# Mutating a nanobody against a DUF1902 protein

The target was a DUF1902 domain-containing protein from the bacterial family Caulobacteraceae.

Target sequence: MARTFYVKAIWAPEAEVWCSESDIPGLVLQSETLEEFEDLIRHFAPDLLASNLNIHEAVTIRFDASRQLDVAAA

Starting nanobody: QVQLVESGGGLVQAGGSLRLSCAASGRTDSIDYVGWFRQAPGKERDIVAAIRAKSRAAYYADSVKGRFTISRDNAKNTVYLQMNSLKPEDTAVYYCNAEYYDDSTGETKYSWGQGTQVTVSS

The two are predicted to dock like this:
């Protein structure tokens, strides 16, 4: 059974980028789009899992995104 | 082939700032990522930050989060590392690295610069 980790992309409105929150140690990411954010996870997470947790097999990542919207009154 | 030249290192007091530059030349259109690595004496070379060549998508080591910023100026083919709130443990030789696709071999390849020394005194 594959181990499950989480990565959350949180929108930083001042910087206009998505920033990471994760239980994968050392996974600090930012990007302008969620599509690119997923690409960063796939590129960097394998090395961090191997180096920081000694995990050399495939894992499952639960990916969530969060941002706040201000909505004008009617 | 991709060639990289680092600059901007130096001696700075703790709490200070430096900006490193990595100028790329050659087949720069094939670069996928540019990154900064550092190596302290007797230590392994560790990744500090990386940026995608075609976007602002970036990675940072946890030890530099909130203090270092990687950025790119496409007109100059130059990647920068802005280092703020420097600590003595940031002392190292900083190397620029490019990850690129070599279409003649079909392989991902890496180029390294010569390194630039950063020394942070307490």
């Amino acid at each position: 059974m594959a181990r499950t980790f989480y990565v959350k992309a949180i929108w930083a409105p001042e910087a206009e980028v998505w920033c990471s929150e994760s239980d994968i140690p050392g996974l600090v990411l930012q990007s302008e789009t969620l599509e690119e954010f997923e690409d960063l996870i796939r590129h960097f997470a394998p090395d961090l899992l191997a180096s920081n947790l000694n995990i050399h097999e495939a894992v499952t990542i639960r990916f969530d995104a969060s941002r706040q919207l201000d909505v004008a009154a009617a | 082939q991709v060639q990289l030249v680092e600059s901007g290192g130096g001696l700075v007091q703790a709490g200070g700032s430096l900006r490193l530059s990595c100028a790329a030349s050659g087949r720069t259109d094939s670069i996928d990522y540019v990154g900064w690595f550092r190596q302290a004496p007797g230590k392994e070379r560790d990744i500090v930050a990386a940026i995608r060549a075609k976007s602002r998508a970036a990675y940072y080591a946890d030890s530099v989060k909130g203090r270092f910023t990687i950025s790119r100026d496409n007109a100059k083919n130059t990647v920068y590392l802005q280092m703020n709130s420097l600590k003595p443990e940031d002392t190292a030789v900083y190397y620029c690295n490019a990850e690129y696709y070599d279409d003649s071999t079909g392989e991902t390849k890496y180029s390294w610069g010569q390194g630039t020394q950063v020394t942070v005194s307490s």

The site on the target combined a strand, running from Val28 to Ser31 and followed by Glu32, with a helical surface bearing the acidic Glu36 and Asp39, the hydrophobic Leu40 and Phe44, and His43. Residues are numbered sequentially along each chain, without an antibody numbering scheme.

The starting nanobody paired with the target strand through the backbone of its Ala58 and Tyr60, while side chains from its CDR loops, mainly CDR2, met the helical surface. Each mutant was made from the best design so far, called the baseline, and compared with it. All structures and effects on binding described here are a prediction model's presumably reasonable guesses, and none was measured.

## A50L

Predicted affinity fell with A50L. In the baseline, Ala50 of CDR2 rested its methyl group against target Phe44, whereas the leucine mutant could not be placed on the target with confidence. Enlarging a hydrophobic side chain can help when there is a cavity to fill, but here there may have been too little room.

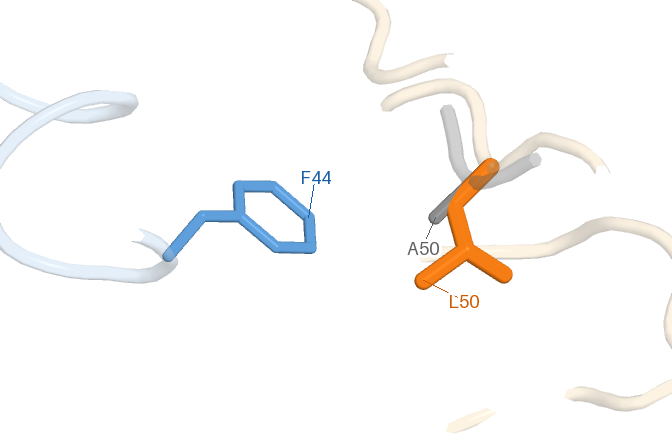
The A50L mutation beside target Phe44, with the old side chain in gray, the new one in orange and the target in blue. These views use one predicted model apiece and draw its polar contacts as dashes; a bond that most other predictions lack is treated as absent in the text.

## A58H

The A58H mutant was far inferior by the score. Ala58 of CDR2 had formed a backbone-to-backbone hydrogen bond with target Gln30, and no reliable complex emerged with histidine. Histidine has the same backbone groups, so the likely problem was its bulk, which may have kept the two strands from lying close together.

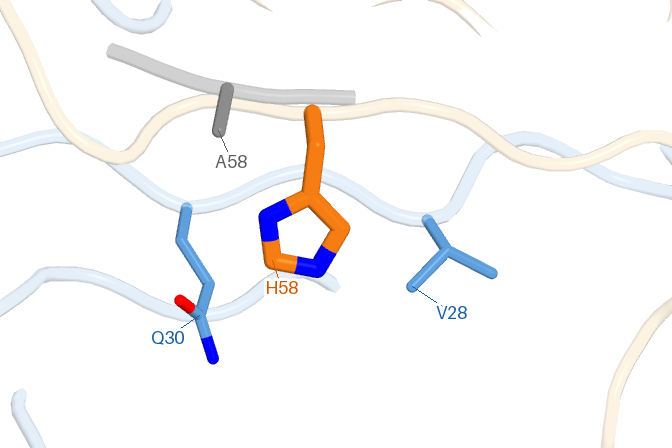
The A58H mutation with target Val28 and Gln30.

## S55H

Introducing S55H into CDR2 lowered predicted affinity. The nanobody's Ser55 had only grazed target Glu36, and the mutant's position on the target was uncertain. So faint a contact does little to explain the loss, although an imidazole ring may have fitted the loop less easily than a small hydroxyl.

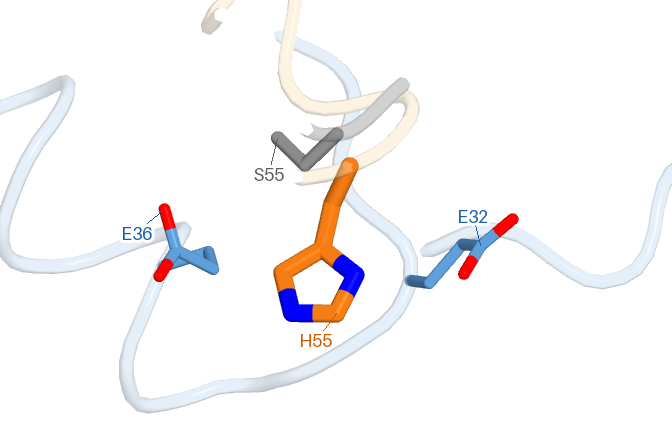
The S55H mutation with target Glu32 and Glu36.

## S55Y

With S55Y, the design scored as inferior to the baseline. Tyrosine retained a hydroxyl but carried it much farther from the backbone, and the serine's light touch on target Glu36 gave way to an unreliable model. A shared functional group is probably of little use when it cannot occupy the same place.

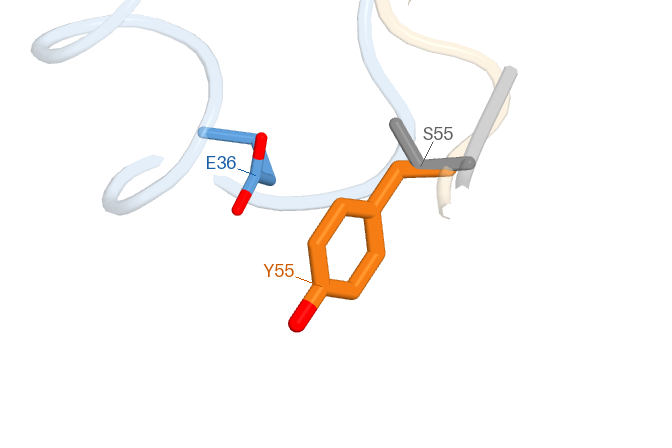
The S55Y mutation next to target Glu36.

## R56Y

R56Y brought a fall in predicted affinity. Arg56 of CDR2 had lain against target Glu32 and formed a salt bridge with it. The tyrosine's contacts could not be established, but a neutral ring cannot supply that charge pairing, which plausibly accounted for the loss.

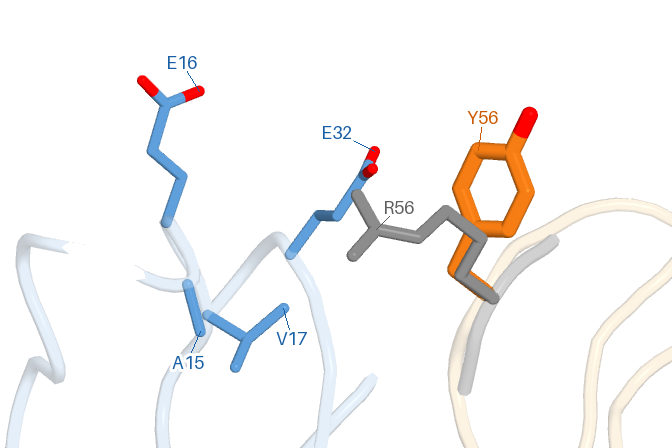
The R56Y mutation with target Ala15, Glu16, Val17 and Glu32.

## Y33M and Y59N

Predicted affinity fell sharply when Y33M and Y59N were combined. Tyr33 of CDR1 had covered target Leu40, His43 and Phe44. Tyr59 of CDR2 had pressed against target Leu29 and Phe44 and hydrogen-bonded to the backbone of target Gly26.

The mutant had no dependable binding arrangement. Removing both rings probably left the hydrophobic patch poorly covered, although the loss could not be apportioned between the mutations.

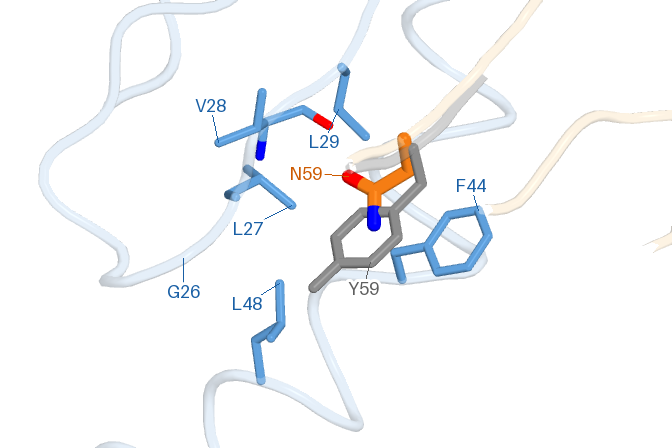
Y59N, with the mutant laid onto the baseline's pose, among target Gly26, Leu29, Phe44 and Leu48.

## S55Q

The S55Q mutant proved inferior by the score. Glutamine is polar and flexible, yet exchanging it for the serine near target Glu36 left the complex uncertain. Histidine, tyrosine and glutamine differ in chemistry but are all larger than serine, which suggested that size mattered at this CDR2 position.

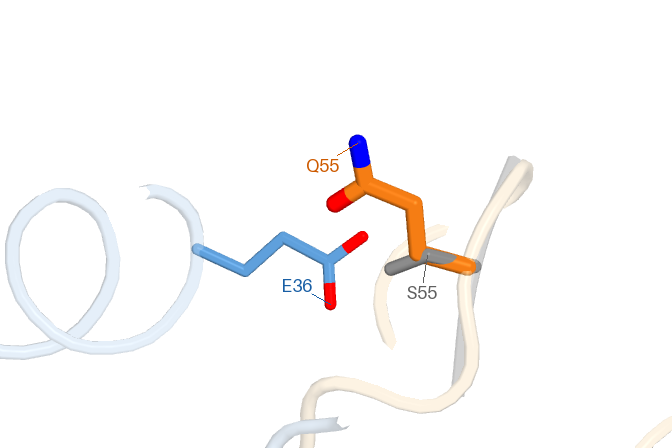
The S55Q mutation beside target Glu36.

## Y33W

Y33W caused a large fall in predicted affinity. The nanobody's tyrosine had fitted against target Leu40, His43 and Phe44, but no trustworthy fit was found with tryptophan. An exchange between aromatics can look conservative, yet the broader indole, which also lacks the hydroxyl, may have matched this surface poorly.

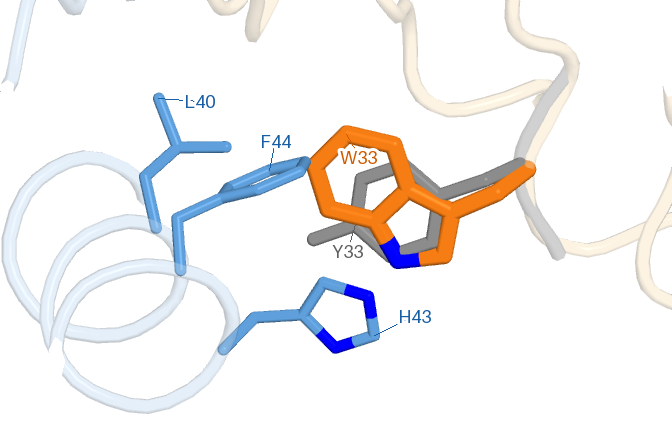
Y33W, superimposed on the baseline's pose, with target Leu40, His43 and Phe44.

## R56P and A58S

Together, R56P and A58S were far inferior to the baseline by the score. The nanobody's Arg56 had paired with target Glu32, and its Ala58 with the backbone of target Gln30. Neither new residue could be located reliably. Proline removes the charge and restricts the backbone, so it may have distorted CDR2, but the serine was not tested alone and could also have contributed.

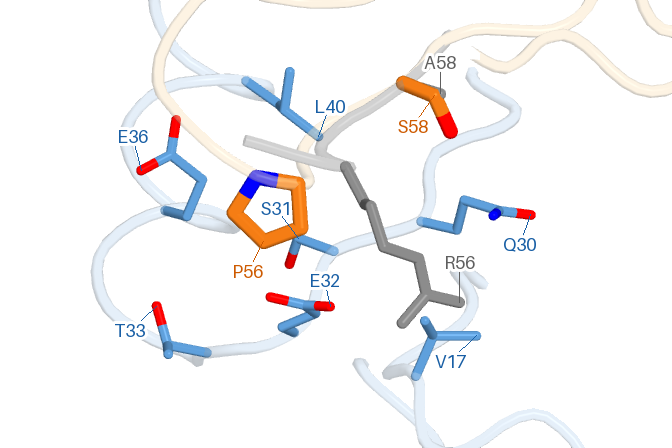
R56P and A58S, laid onto the baseline's pose, near target Gln30, Ser31, Glu32 and Glu36.

## Y33K

With Y33K, predicted affinity fell steeply. The CDR1 ring that had met target Leu40, His43 and Phe44 was gone, and the model settled on no convincing complex. Lysine offers no flat face for packing, and burying its charge against a largely hydrophobic patch would probably be costly.

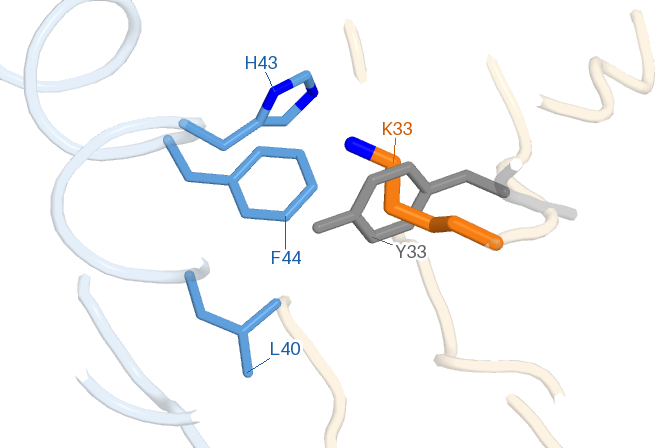
The Y33K mutation with target Leu40, His43 and Phe44.

## Y33W and A57T

Pairing Y33W with A57T gave a mutant that was inferior by the score. In the baseline, Tyr33 had covered the patch around target Phe44, while Ala57 of CDR2 had sat against target Ser31, Glu36 and Leu40. The loss was smaller than with Y33W alone, hinting that threonine offset some of the damage. The new contacts were too uncertain to show how.

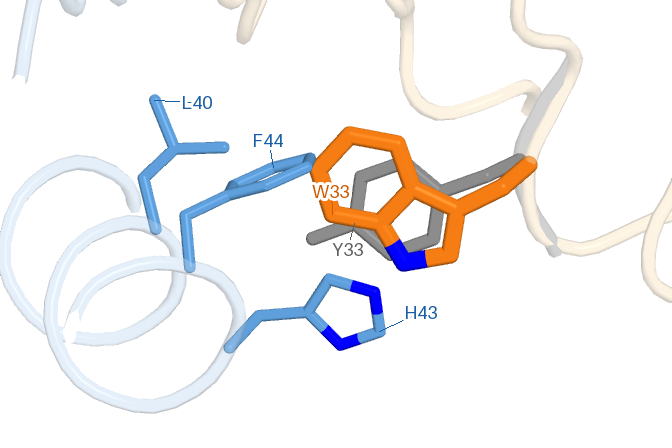
Y33W in the double mutant, overlaid on the baseline's pose, with target Leu40, His43 and Phe44.

## R52M

Predicted affinity rose with R52M, and this mutant became the baseline. Arg52 of CDR2 had formed a salt bridge with target Asp39. Methionine instead lay against both Asp39 and Leu40 of the target, while the nanobody's Tyr33 lost its contact with that leucine.

An exposed salt bridge often contributes little, because both charges already interact well with water. A flexible, nonpolar side chain apparently suited this edge of the hydrophobic patch better.

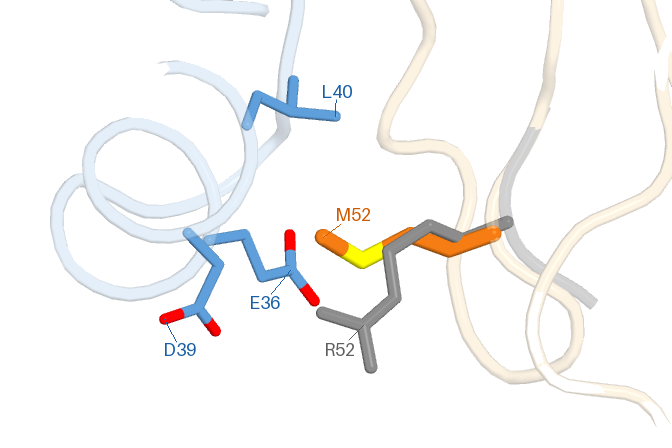
The R52M mutation with target Glu36, Asp39 and Leu40.

## Y33A

On the baseline carrying R52M, Y33A was far inferior by the score. The nanobody's Tyr33 had still touched target His43 and Phe44, and cutting it back to a methyl group left the binding mode unresolved. Tryptophan, lysine and alanine had each brought a large loss, suggesting that the position needed something close to tyrosine's particular shape.

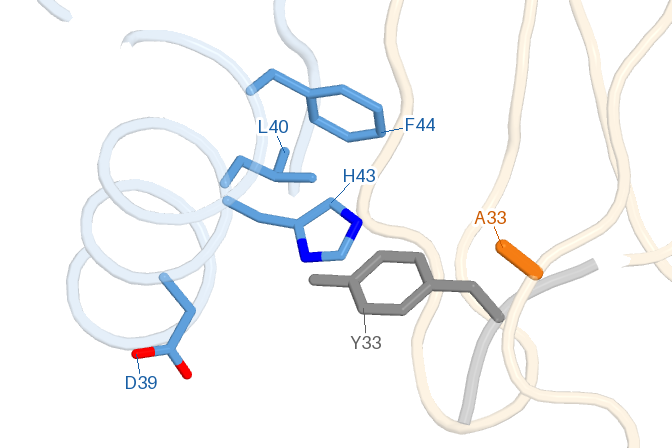
The Y33A mutation with target Asp39, Leu40, His43 and Phe44.

## R56V and E99D

The combination of R56V and E99D sent predicted affinity down sharply. The nanobody's Arg56 had held its salt bridge with target Glu32, whereas Glu99 of CDR3 only brushed target His43 in this baseline. The mutant could not be positioned with any certainty. Loss of the salt bridge would fit the earlier Arg56 mutants, but the effect of shortening Glu99 was not isolated.

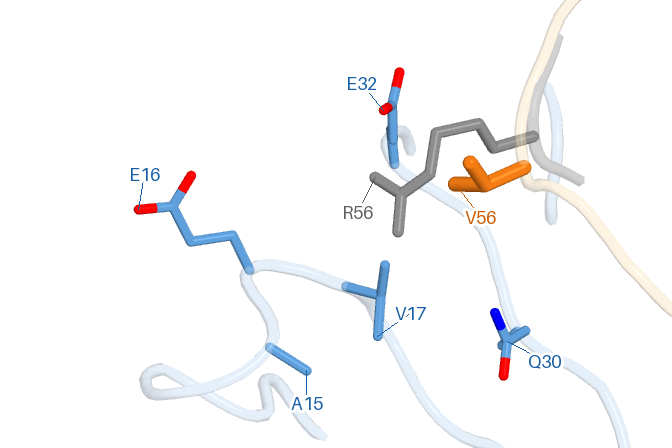
The R56V mutation with target Glu16, Val17, Gln30 and Glu32.

## K109L

K109L left predicted affinity essentially unchanged, and the baseline stayed as it was. Neither lysine nor leucine at this CDR3 position made a lasting contact with the target, which probably explains why exchanging a charge for a hydrophobic group mattered so little.

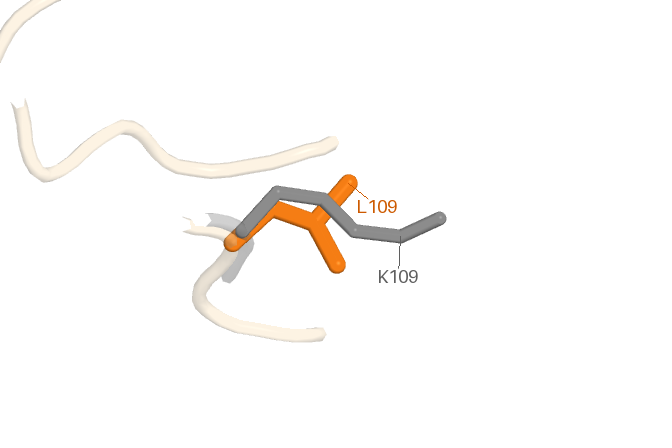
The K109L mutation, with no target residue near enough to be drawn.

## Y59F and K109L

The mutant combining Y59F with K109L was superior by the score, and both mutations joined R52M in the baseline. The nanobody's Phe59 kept the tyrosine's contacts with target Leu29 and Phe44 and also reached target Leu48. Its Leu109 again had no stable contact with the target.

The starting design's hydrogen bond from Tyr59 to target Gly26 was already absent before this mutation, so dropping the hydroxyl may have cost little and let the ring settle among nonpolar neighbours. Because K109L alone had been neutral, Y59F was the likely source of the gain.

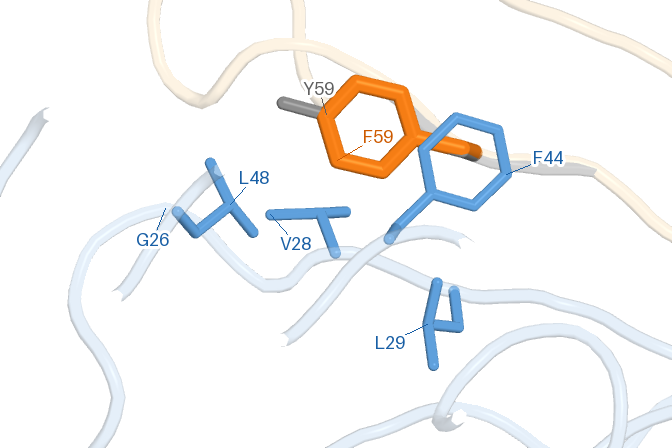
The Y59F mutation with target Gly26, Leu29, Phe44 and Leu48.

## F59V

A large fall in predicted affinity followed F59V. The nanobody's Phe59 had spanned target Leu29, Phe44 and Leu48, while the valine mutant yielded no credible complex. Hydrophobicity alone seemed insufficient, since a short, branched side chain has neither the reach nor the flat surface of a ring.

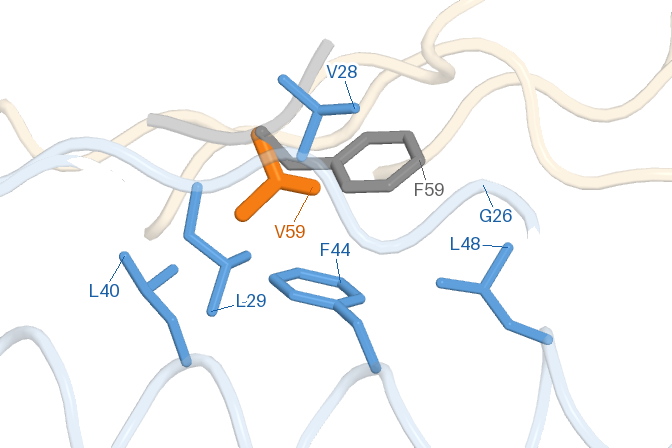
The F59V mutation with target Leu29, Leu40, Phe44 and Leu48.

## A57S

A57S raised predicted affinity and was carried into the baseline. Ala57 of CDR2 had touched target Ser31 and Leu40. Serine kept the Ser31 contact, lay against target Glu36 in place of Leu40, and hydrogen-bonded to Glu36 and to the backbone of target Glu32. The hydroxyl presumably satisfied these polar groups while adding little bulk.

Nearby contacts shifted as well. The nanobody's Tyr33 regained target Leu40, its framework Ile47 met target Phe44, and its Met52 exchanged target Asp39 for Glu36. Part of the gain may have come from this wider adjustment.

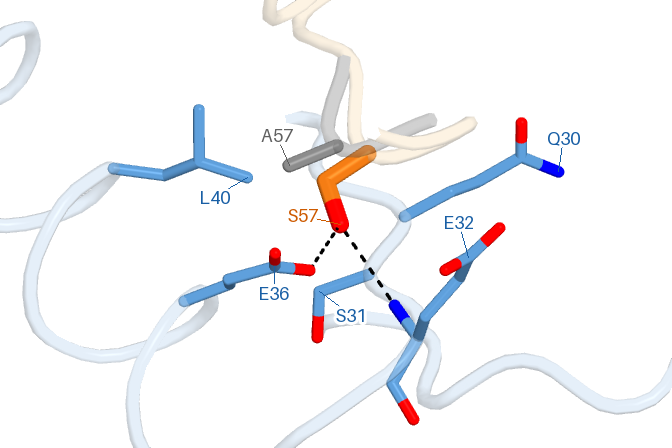
The A57S mutation with target Ser31, Glu32, Glu36 and Leu40.

## A53G

By the score, A53G was about level with the baseline, and it was not kept. Neither alanine nor glycine at this CDR2 position engaged the target consistently. The nanobody's Ser55 lost a contact with target Glu32, apparently at little cost.

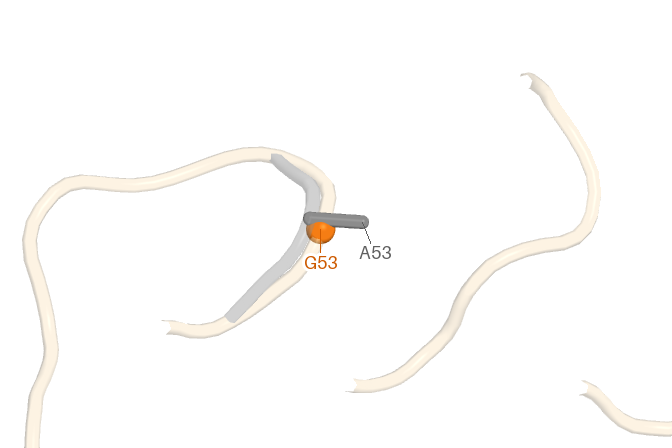
The A53G mutation, with no target residue close enough to appear.

## The resulting design

The best design carried R52M, A57S, Y59F and K109L. It was far superior to the starting nanobody by the score, and its interface was predicted with confidence.

Final sequence: QVQLVESGGGLVQAGGSLRLSCAASGRTDSIDYVGWFRQAPGKERDIVAAIMAKSRSAFYADSVKGRFTISRDNAKNTVYLQMNSLKPEDTAVYYCNAEYYDDSTGETLYSWGQGTQVTVSS

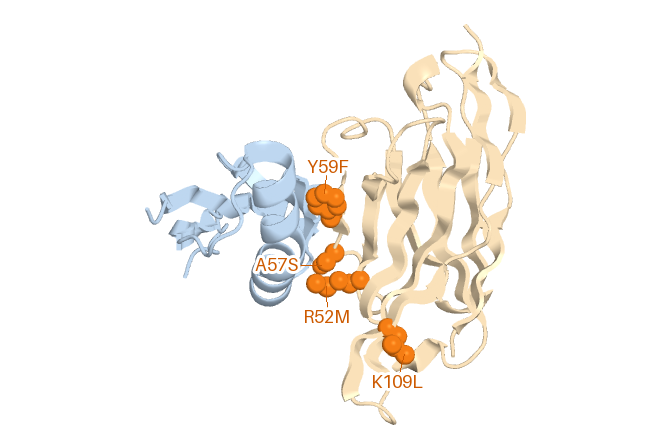
The whole final complex, with the target in pale blue, the nanobody in pale orange and the side chains that differ from the start as orange spheres.

## What this target wants from a binder

The predictions favored close hydrophobic cover around target Phe44. On the nanobody, this meant tyrosine at position 33, phenylalanine at 59 and a small alanine at 50, supported by Ile47. Methionine at 52, beside target Leu40, was preferred to a salt-bridging arginine. At the edge of this patch, the nanobody's Glu99 hydrogen-bonded to target His43.

Along the strand, the favored design paired the backbones of its Ala58 and Tyr60 with target Gln30 and Val28, respectively, and rested its Lys65 against that valine. Around target Glu32 and Glu36, the predictions favored serines at nanobody positions 55 and 57, both hydrogen-bonded to Glu36 in the final model. Between them, Arg56 formed a salt bridge with target Glu32 and a hydrogen bond to the backbone of target Glu16.

The predictions argued against bulky side chains at nanobody positions 50, 55 and 58, against replacing Tyr33 or Arg56, and against losing the ring at 59. They favored a binder that kept its strand pairing and aromatic contacts, with nonpolar side chains facing the hydrophobic patch and small hydroxyl groups beside target Glu36.